# Tuning a nanobody against a DUF5615 protein

The target is a DUF5615 domain-containing protein from Bacteroidota, possibly just one domain of it: MISRQAEKASYLVDVNLPKKFSFFNSVEFIHVADIDATLRDKDIWEFAIAHNLIILTKDTDFYEMFLTQEHHPKVVSFKFGNFKINDLHKYFKSNWEIILNLLRNNDFIFAYENKIKAIRS

The starting nanobody is: QVQLVESGGGLVQPGGSLRLSCAASGFTVSSYLMAWFRQAPGKEREGVSWLNGRDGSTTYVDSVKDRFTISRHNANNTVYLQMNMLKPEDTAIYYCAAFDDPDVIYFGGTGAYWGQGTQVTVSS

Predicted structure:
């Protein structure tokens, strides 16, 4: 079931992002919590590579892996604080399409509250 | 003396087009993130389009995607915004901005150089 959904999905949502955020409620999103909430960053990384998924996370440790690994998925690292749900909806409504556009030519995105930094490999 | 001078604003009917220009001096547009922001009456200033001066890549907010095109002419050190299929909600003062890191999409104006703005009014 999860493996089949992963073949149709585009994004892997890390446990440090809200699972109940309705923006993530489509078939495009696979939640790490639905696979195994105890997966380590390395396991999440390898799962994303195997299924061609873009990692969505608040974790900064994926950047170190990005710098040191020959094979890497695309990653969006959100660098905002504790948003209330309404602020999170506003953020994604305003910025998701910008993030997607940047991912066409960049492999790692730091998405801050008031800026987005794009890094190519 | 960094300076940004916008021109090309005006009054246009819905469905019309305008081309804004931003003549830059005191820096090279190819080294900066160039951007267009707009401020509608009663609203906060918002970014609408960005151009990475280093590699020429462009970014747009969804509300202007496929209608607006940001471009540049490096020999004239000038950035443009071609605005097509204009709607009343595009009515705003449009500002050119320059940020010193071309790989960062800035949503706010901290650290930017700004022009004085040019008025665009879309009304029947």
């Amino acid at each position: 079931m999860i493996s089949r959904q992963a073949e149709k999905a585009s994004y892997l949502v890390d446990v440090n992002l809200p699972k109940k955020f309705s923006f993530f409620n489509s078939v495009e999103f696979i939640h790490v919590a639905d696979i195994d909430a105890t997966l380590r960053d390395k396991d999440i990384w390898e799962f994303a590579i195997a299924h061609n998924l873009i990692i969505l996370t608040k974790d900064t440790d994926f950047y170190e892996m990005f710098l040191t690994q020959e094979h890497h998925p695309k990653v969006v690292s959100f660098k905002f604080g504790n948003f209330k749900i309404n602020d999170l909806h506003k953020y994604f409504k305003s910025n998701w399409e910008i993030i997607l556009n940047l991912l066409r030519n960049n492999d790692f995105i730091f998405a801050y509250e008031n800026k987005i930094k794009a890094i190519r490999s | 003396q960094v300076q940004l001078v916008e021109s090309g604003g005006g009054l246009v009917q819905p469905g019309g087009s305008l081309r804004l220009s931003c003549a830059a001096s005191g820096f090279t547009v190819s080294s900066y993130l160039m951007a267009w922001f707009r401020q509608a009456p009663g609203k906060e200033r918002e970014g609408v389009s960005w151009l990475n001066g280093r590699d020429g890549s462009t970014t747009y907010v969804d509300s202007v995607k496929d209608r607006f095109t940001i471009s540049r002419h490096n020999a004239n050190n000038t950035v443009y915004l071609q605005m097509n299929m204009l709607k009343p909600e595009d009515t705003a003062i449009y500002y050119c901005a320059a940020f010193d890191d071309p790989d960062v999409i800035y949503f706010g104006g901290t650290g930017a150089y700004w022009g004085q703005g040019t008025q665009v009014t879309v009304s029947s």

The site spans a helical stretch of the target, including Glu97, Ile98, Asn101 and Leu102, and a strand from Lys115 to Ala118, flanked by Asn114 and Arg120. The nanobody's CDR2 meets the helix and Arg120, while its CDR3 runs along the strand.

Every structure and binding effect here is computed, not measured. Numbering is sequential along each chain, with no antibody scheme. Each variant changes the nanobody and is compared with the running best, initially the starting design.

## 1. F107Y

F107Y is expected to reduce affinity sharply. In CDR3, Phe107 lies against the target's Asn95, Ile98 and Asn114 through Ile116, with a backbone hydrogen bond to Asn114. Tyrosine yields no reliable model of the complex, perhaps because its hydroxyl fits poorly in this enclosed spot.

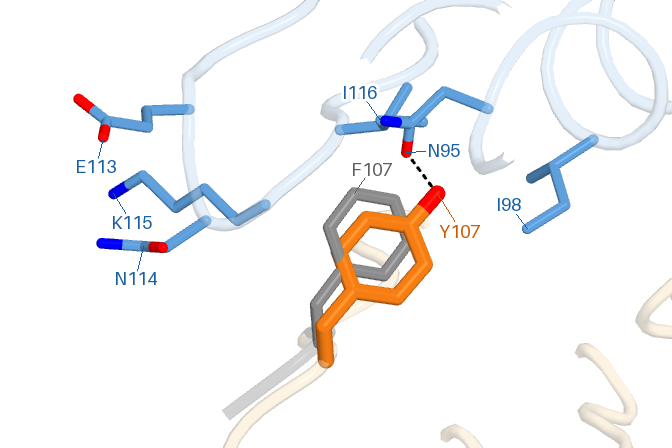
F107Y near the target's Asn95, Ile98 and Asn114, with the old side chain gray, the new one orange and target residues blue. Dashes in these pictures mark polar contacts in a single prediction; the discussion ignores those that don't recur across predictions.

## 2. Y106F

The calculation strongly disfavors Y106F. This CDR3 ring rests on the target's Lys115 with or without its hydroxyl, but the nanobody's Asp101 loses its salt bridge to the target's Lys117. The hydroxyl may help organize the loop, though no contact shows how.

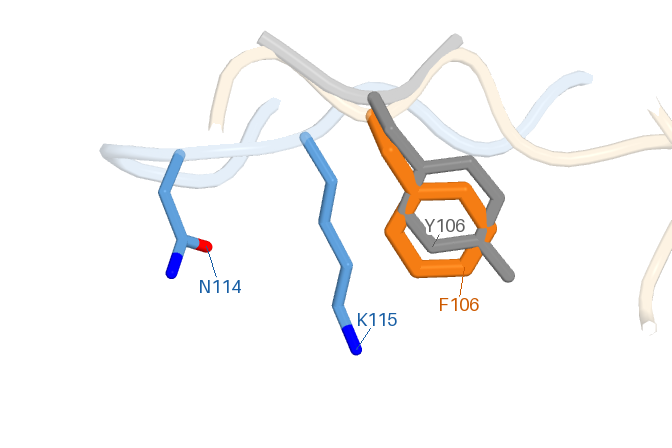
Y106F beside the target's Asn114 and Lys115.

## 3. D103N

D103N is expected to reduce affinity. This CDR3 position keeps its backbone hydrogen bond to the target's Ala118. Elsewhere, the nanobody's Asp101 parts from the target's Lys117, and its Phe107 from Ile98. Removing a negative charge near the target's Arg120 may unsettle the loop.

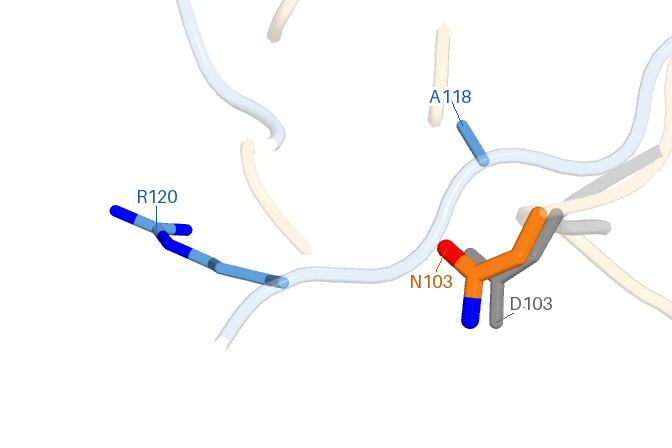
D103N with the target's Ala118 and Arg120.

## 4. W50Y and F107S

Together, W50Y and F107S are heavily disfavored by the calculation. Trp50 in CDR2 and Phe107 both touch the target's Ile98, and with smaller, more polar replacements the nanobody cannot be placed confidently. Lost hydrophobic cover is a plausible cause, though the two effects cannot be separated.

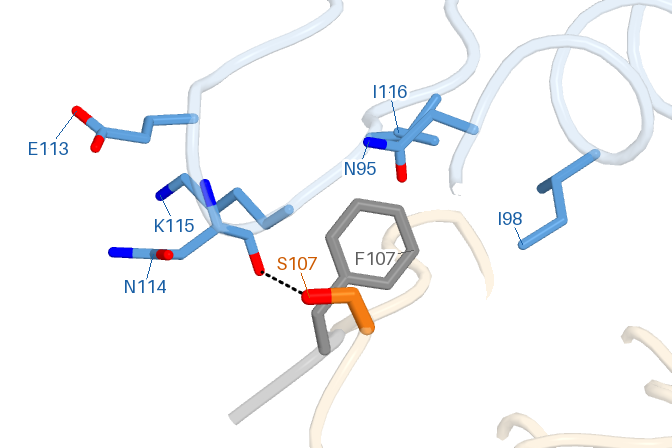
F107S near the target's Asn95, Ile98 and Asn114.

## 5. T58V and D103E

A large drop in affinity is expected from T58V with D103E. The backbone of Thr58 in CDR2 bonds to the target's Asn101, and that of Asp103 to Ala118. Valine removes a hydroxyl and glutamate lengthens the acid. No dependable complex emerges, which those backbone contacts do not explain.

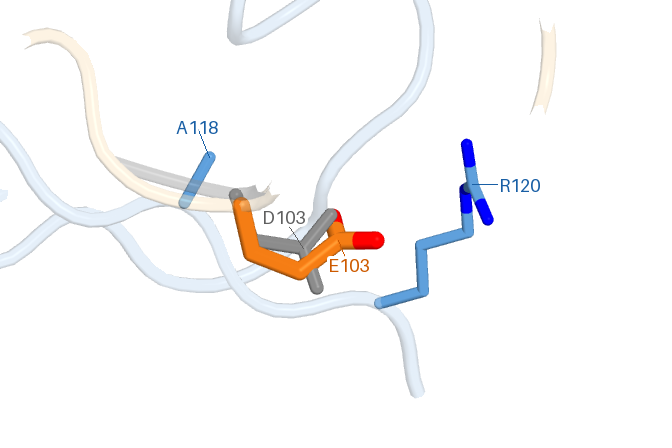
D103E beside the target's Ala118 and Arg120.

## 6. Y106T

Y106T is strongly disfavored by the calculation. Threonine offers a hydroxyl but lacks the ring that lay on the target's Lys115, and the binding mode becomes uncertain. Given the phenylalanine result, this position seems to need ring and hydroxyl together.

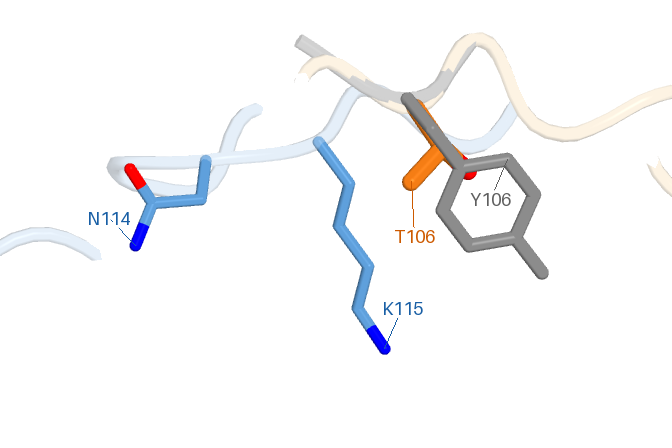
Y106T with the target's Asn114 and Lys115.

## 7. T58F and F107L

Combining T58F with F107L is expected to enhance affinity, and this variant becomes the running best. Leu107 keeps the backbone bond to the target's Asn114 and the packing from Asn114 through Ile116, but gives up Asn95 and Ile98. Phe58 only grazes the target's Asn101, without threonine's backbone bond.

The nanobody's Thr59 switches its hydrogen bond from Asn101 to the backbone of the target's Ile98, while framework Tyr60 now bonds to Asn101 and leans on Glu97. The nanobody's Asp101 loses its salt bridge, so that link appears dispensable. A better fit along the helix may explain the gain, but neither change can be credited alone.

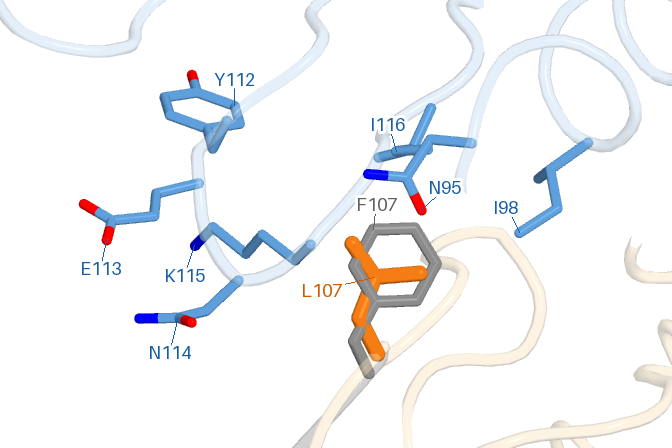
F107L among the target's Ile98, Asn114, Lys115 and Ile116.

## 8. R54D and I105V

The calculation strongly disfavors R54D with I105V. In CDR2, Asp54 turns a like-charge encounter with the target's Arg120 into a salt bridge. In CDR3, Val105 keeps the packing on the target's Leu102 and the backbone bond to Ile116, but no longer packs on Ile116. The nanobody's Thr59 and Tyr60 lose their hold on the target's Ile98 and Glu97, respectively, which may outweigh the new charge pair.

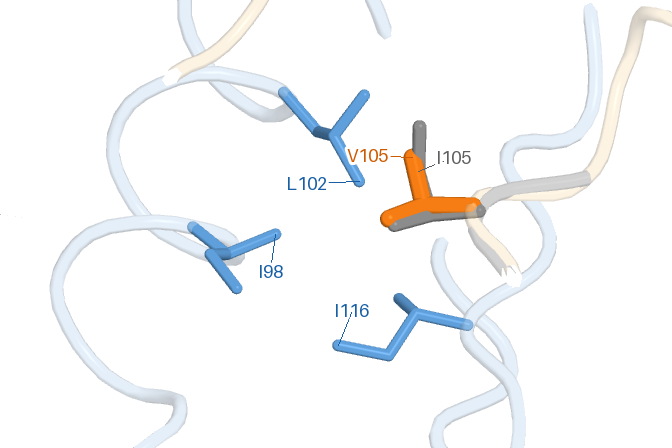
I105V near the target's Ile98, Leu102 and Ile116.

## 9. S57T

S57T is expected to leave affinity about the same. Ser57 in CDR2 just brushes the target's Asn105, and threonine's extra methyl makes fuller contact. That apparently adds little, so serine stays.

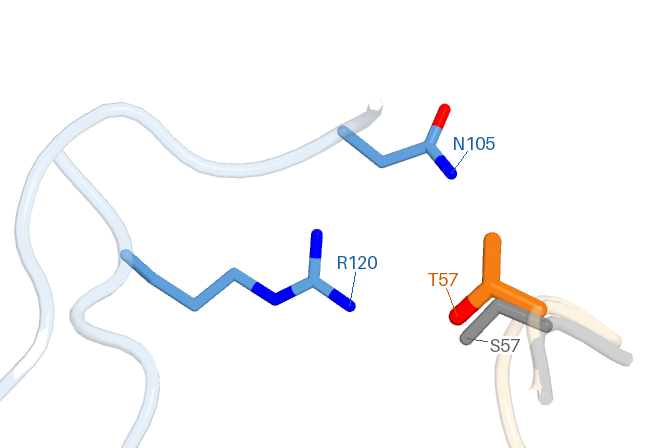
S57T with the target's Asn105 and Arg120.

## 10. I105N

I105N is expected to reduce affinity greatly. Asparagine keeps the backbone bond to the target's Ile116 and still touches Leu102, but loses the packing on Ile116. The nanobody's Thr59 shifts its hydrogen bond back to the target's Asn101, and its Tyr60 leaves Glu97. A polar amide probably suits these greasy surroundings poorly.

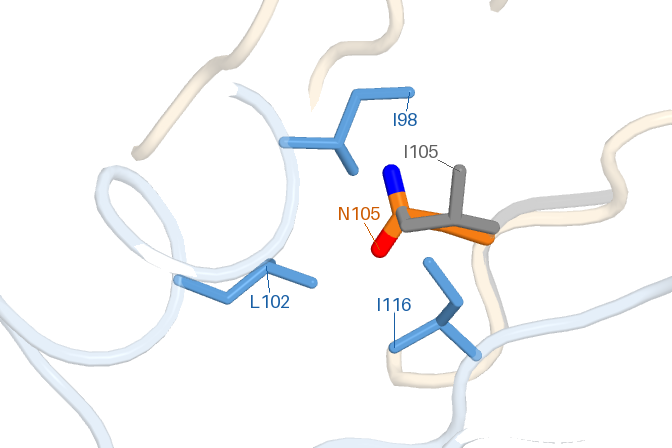
I105N near the target's Ile98, Leu102 and Ile116.

## 11. I105G

With I105G, the variant is heavily disfavored by the calculation. Glycine removes the side chain that reached the target's Leu102 and Ile116, and no trustworthy arrangement is found. An unfilled space and a floppier loop could both contribute.

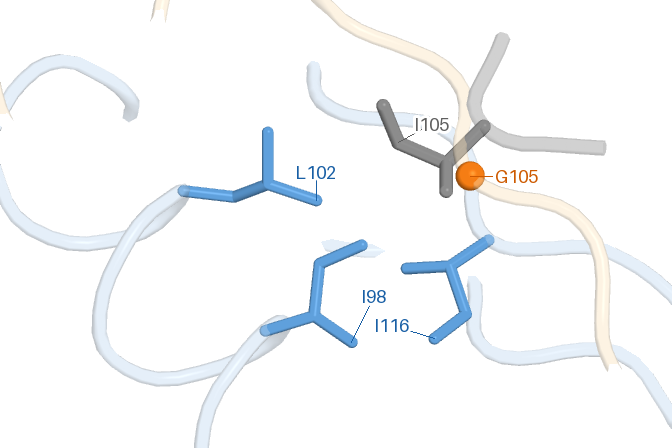
I105G with the target's Ile98, Leu102 and Ile116.

## 12. G108E

The calculation is essentially indifferent to G108E. Gly108 in CDR3 hardly reaches the target's Asn114, whereas glutamate rests against it. The position seems to have room for a side chain without rewarding this one, and glycine remains.

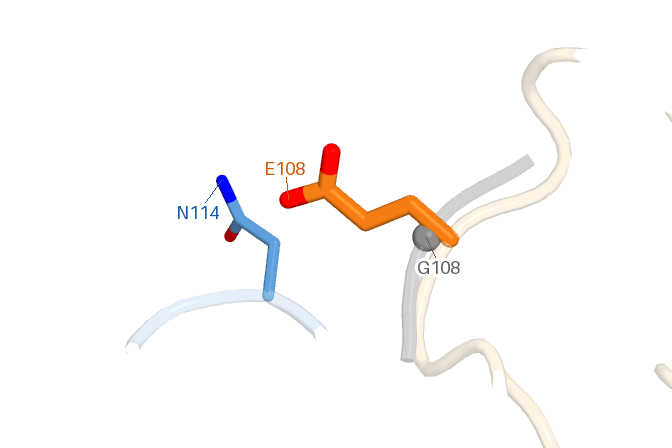
G108E beside the target's Asn114.

## 13. R54D and D103Y

Pairing R54D with D103Y is expected to reduce affinity. Asp54 gains a salt bridge to the target's Arg120, while Tyr103 gives up the one Asp103 makes in the running best. The tyrosine instead lies against Arg120 and bonds to Ala118 through its backbone.

The nanobody's Tyr106 gains packing on the target's Lys115, and its Thr59 on Asn101. However, Thr59 and Tyr60 lose their hydrogen bonds to the helix, and Tyr60 leaves the target's Glu97. As in variant 8, the acid at 54 accompanies a looser helix contact.

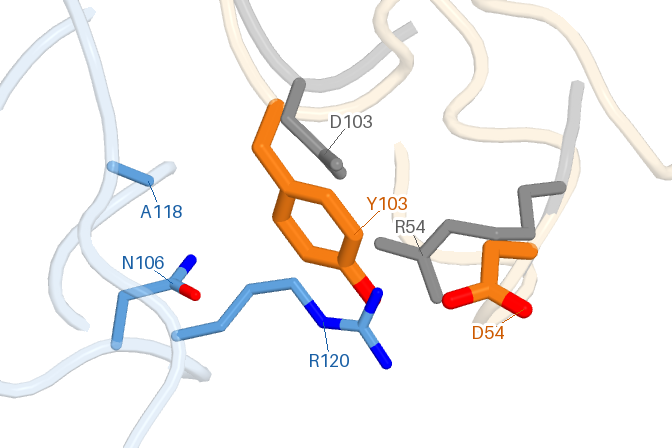
D103Y and R54D with the target's Asn106, Ala118 and Arg120.

## 14. L107E

A steep loss of affinity is expected for L107E. Leucine nestles against the target's Asn114, Lys115 and Ile116, while glutamate gives no convincing complex. Like tyrosine and serine, it brings a polar group to a spot that seems to prefer pure hydrocarbon.

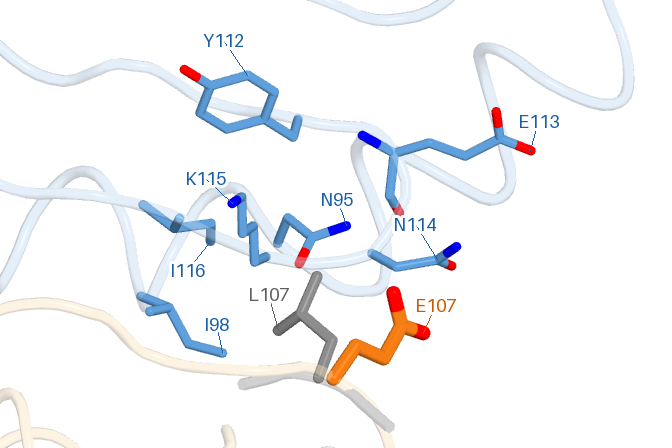
L107E among the target's Ile98, Asn114, Lys115 and Ile116.

## 15. V104Q

V104Q is strongly disfavored by the calculation. In CDR3, Val104 lies against the target's Lys115 and Lys117. Glutamine keeps both contacts and adds a hydrogen bond to Lys115, while the nanobody's framework Val61 loses touch with the target's Ile98. These shifts hardly explain so large a penalty, though branched valine may better support a strand-like backbone.

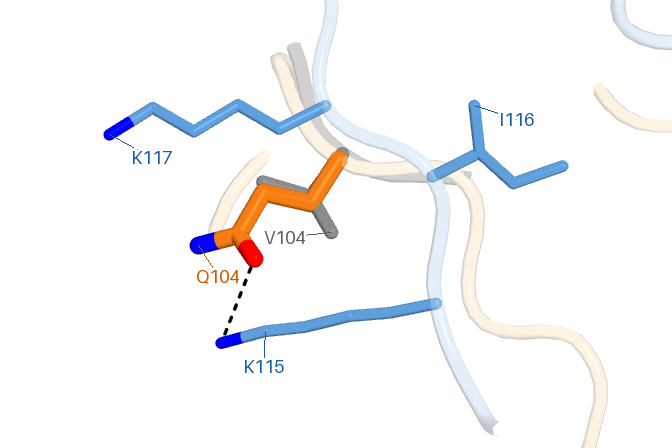
V104Q beside the target's Lys115, Ile116 and Lys117.

## 16. D55N and D103P

D55N with D103P is expected to reduce affinity severely. Asp55 in CDR2 and Asp103 each form a salt bridge with the target's Arg120, and the variant has no well-defined binding mode. The lost charges or proline's rigid backbone could be responsible.

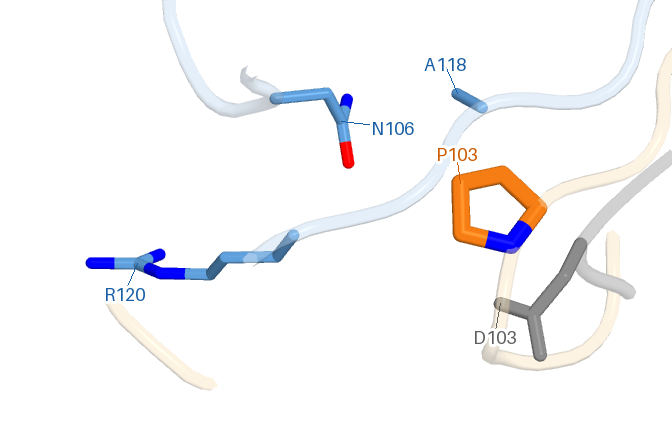
D103P near the target's Asn106, Ala118 and Arg120.

## 17. I105V

On its own, I105V is expected to enhance affinity, and it is carried forward. Valine keeps the backbone bond to the target's Ile116 and the packing on Leu102, while giving up packing on Ile116. The nanobody's Thr59 now also reaches Leu102, so a smaller hydrophobic side chain may let the helix settle closer. This points to R54D, alone or in combination, as the source of the penalty in variant 8.

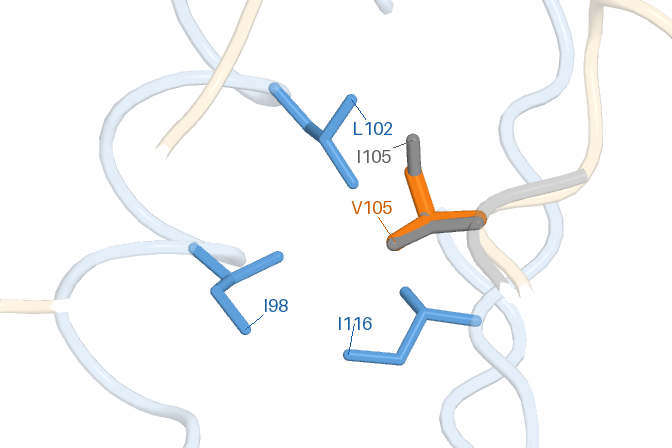
I105V with the target's Ile98, Leu102 and Ile116.

## What this target wants

The best design overall carries T58F, I105V and F107L. Its modelled interface is confident, and the calculation favors it over the start by a wide margin.

Its sequence is: QVQLVESGGGLVQPGGSLRLSCAASGFTVSSYLMAWFRQAPGKEREGVSWLNGRDGSFTYVDSVKDRFTISRHNANNTVYLQMNMLKPEDTAIYYCAAFDDPDVVYLGGTGAYWGQGTQVTVSS

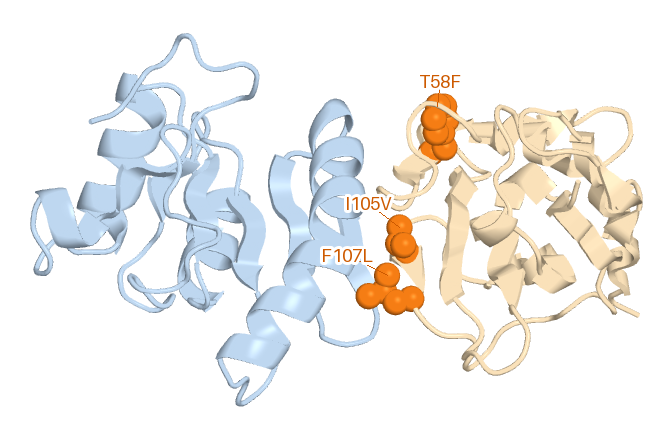
The whole final complex, with the target pale blue, the nanobody pale orange and the side chains from T58F, I105V and F107L as orange spheres.

The predictions favor a CDR3 that pairs with the target's strand, with the backbone at nanobody positions 103, 105 and 107 bonding to Ala118, Ile116 and Asn114. The preferred side chains are aspartate at 103, valine at 104 and 105, tyrosine at 106, and a nonpolar residue at 107, with leucine tested only alongside Phe58.

Against the helix, the favored design places the nanobody's Trp50, Thr59 and Val61 on the target's Ile98, Tyr60 at Asn101, and Lys65 in a salt bridge with Glu97. The nanobody's Asp55 pairs with the target's Arg120. Positions 57 and 108 tolerate the changes tried.

The predictions argue against polar residues at 104, 105 and 107, glycine at 105, and replacing Tyr106 or Asp103. Both variants with aspartate at 54 are also disfavored despite its salt bridge, so an added polar contact is worth judging by what happens across the whole interface.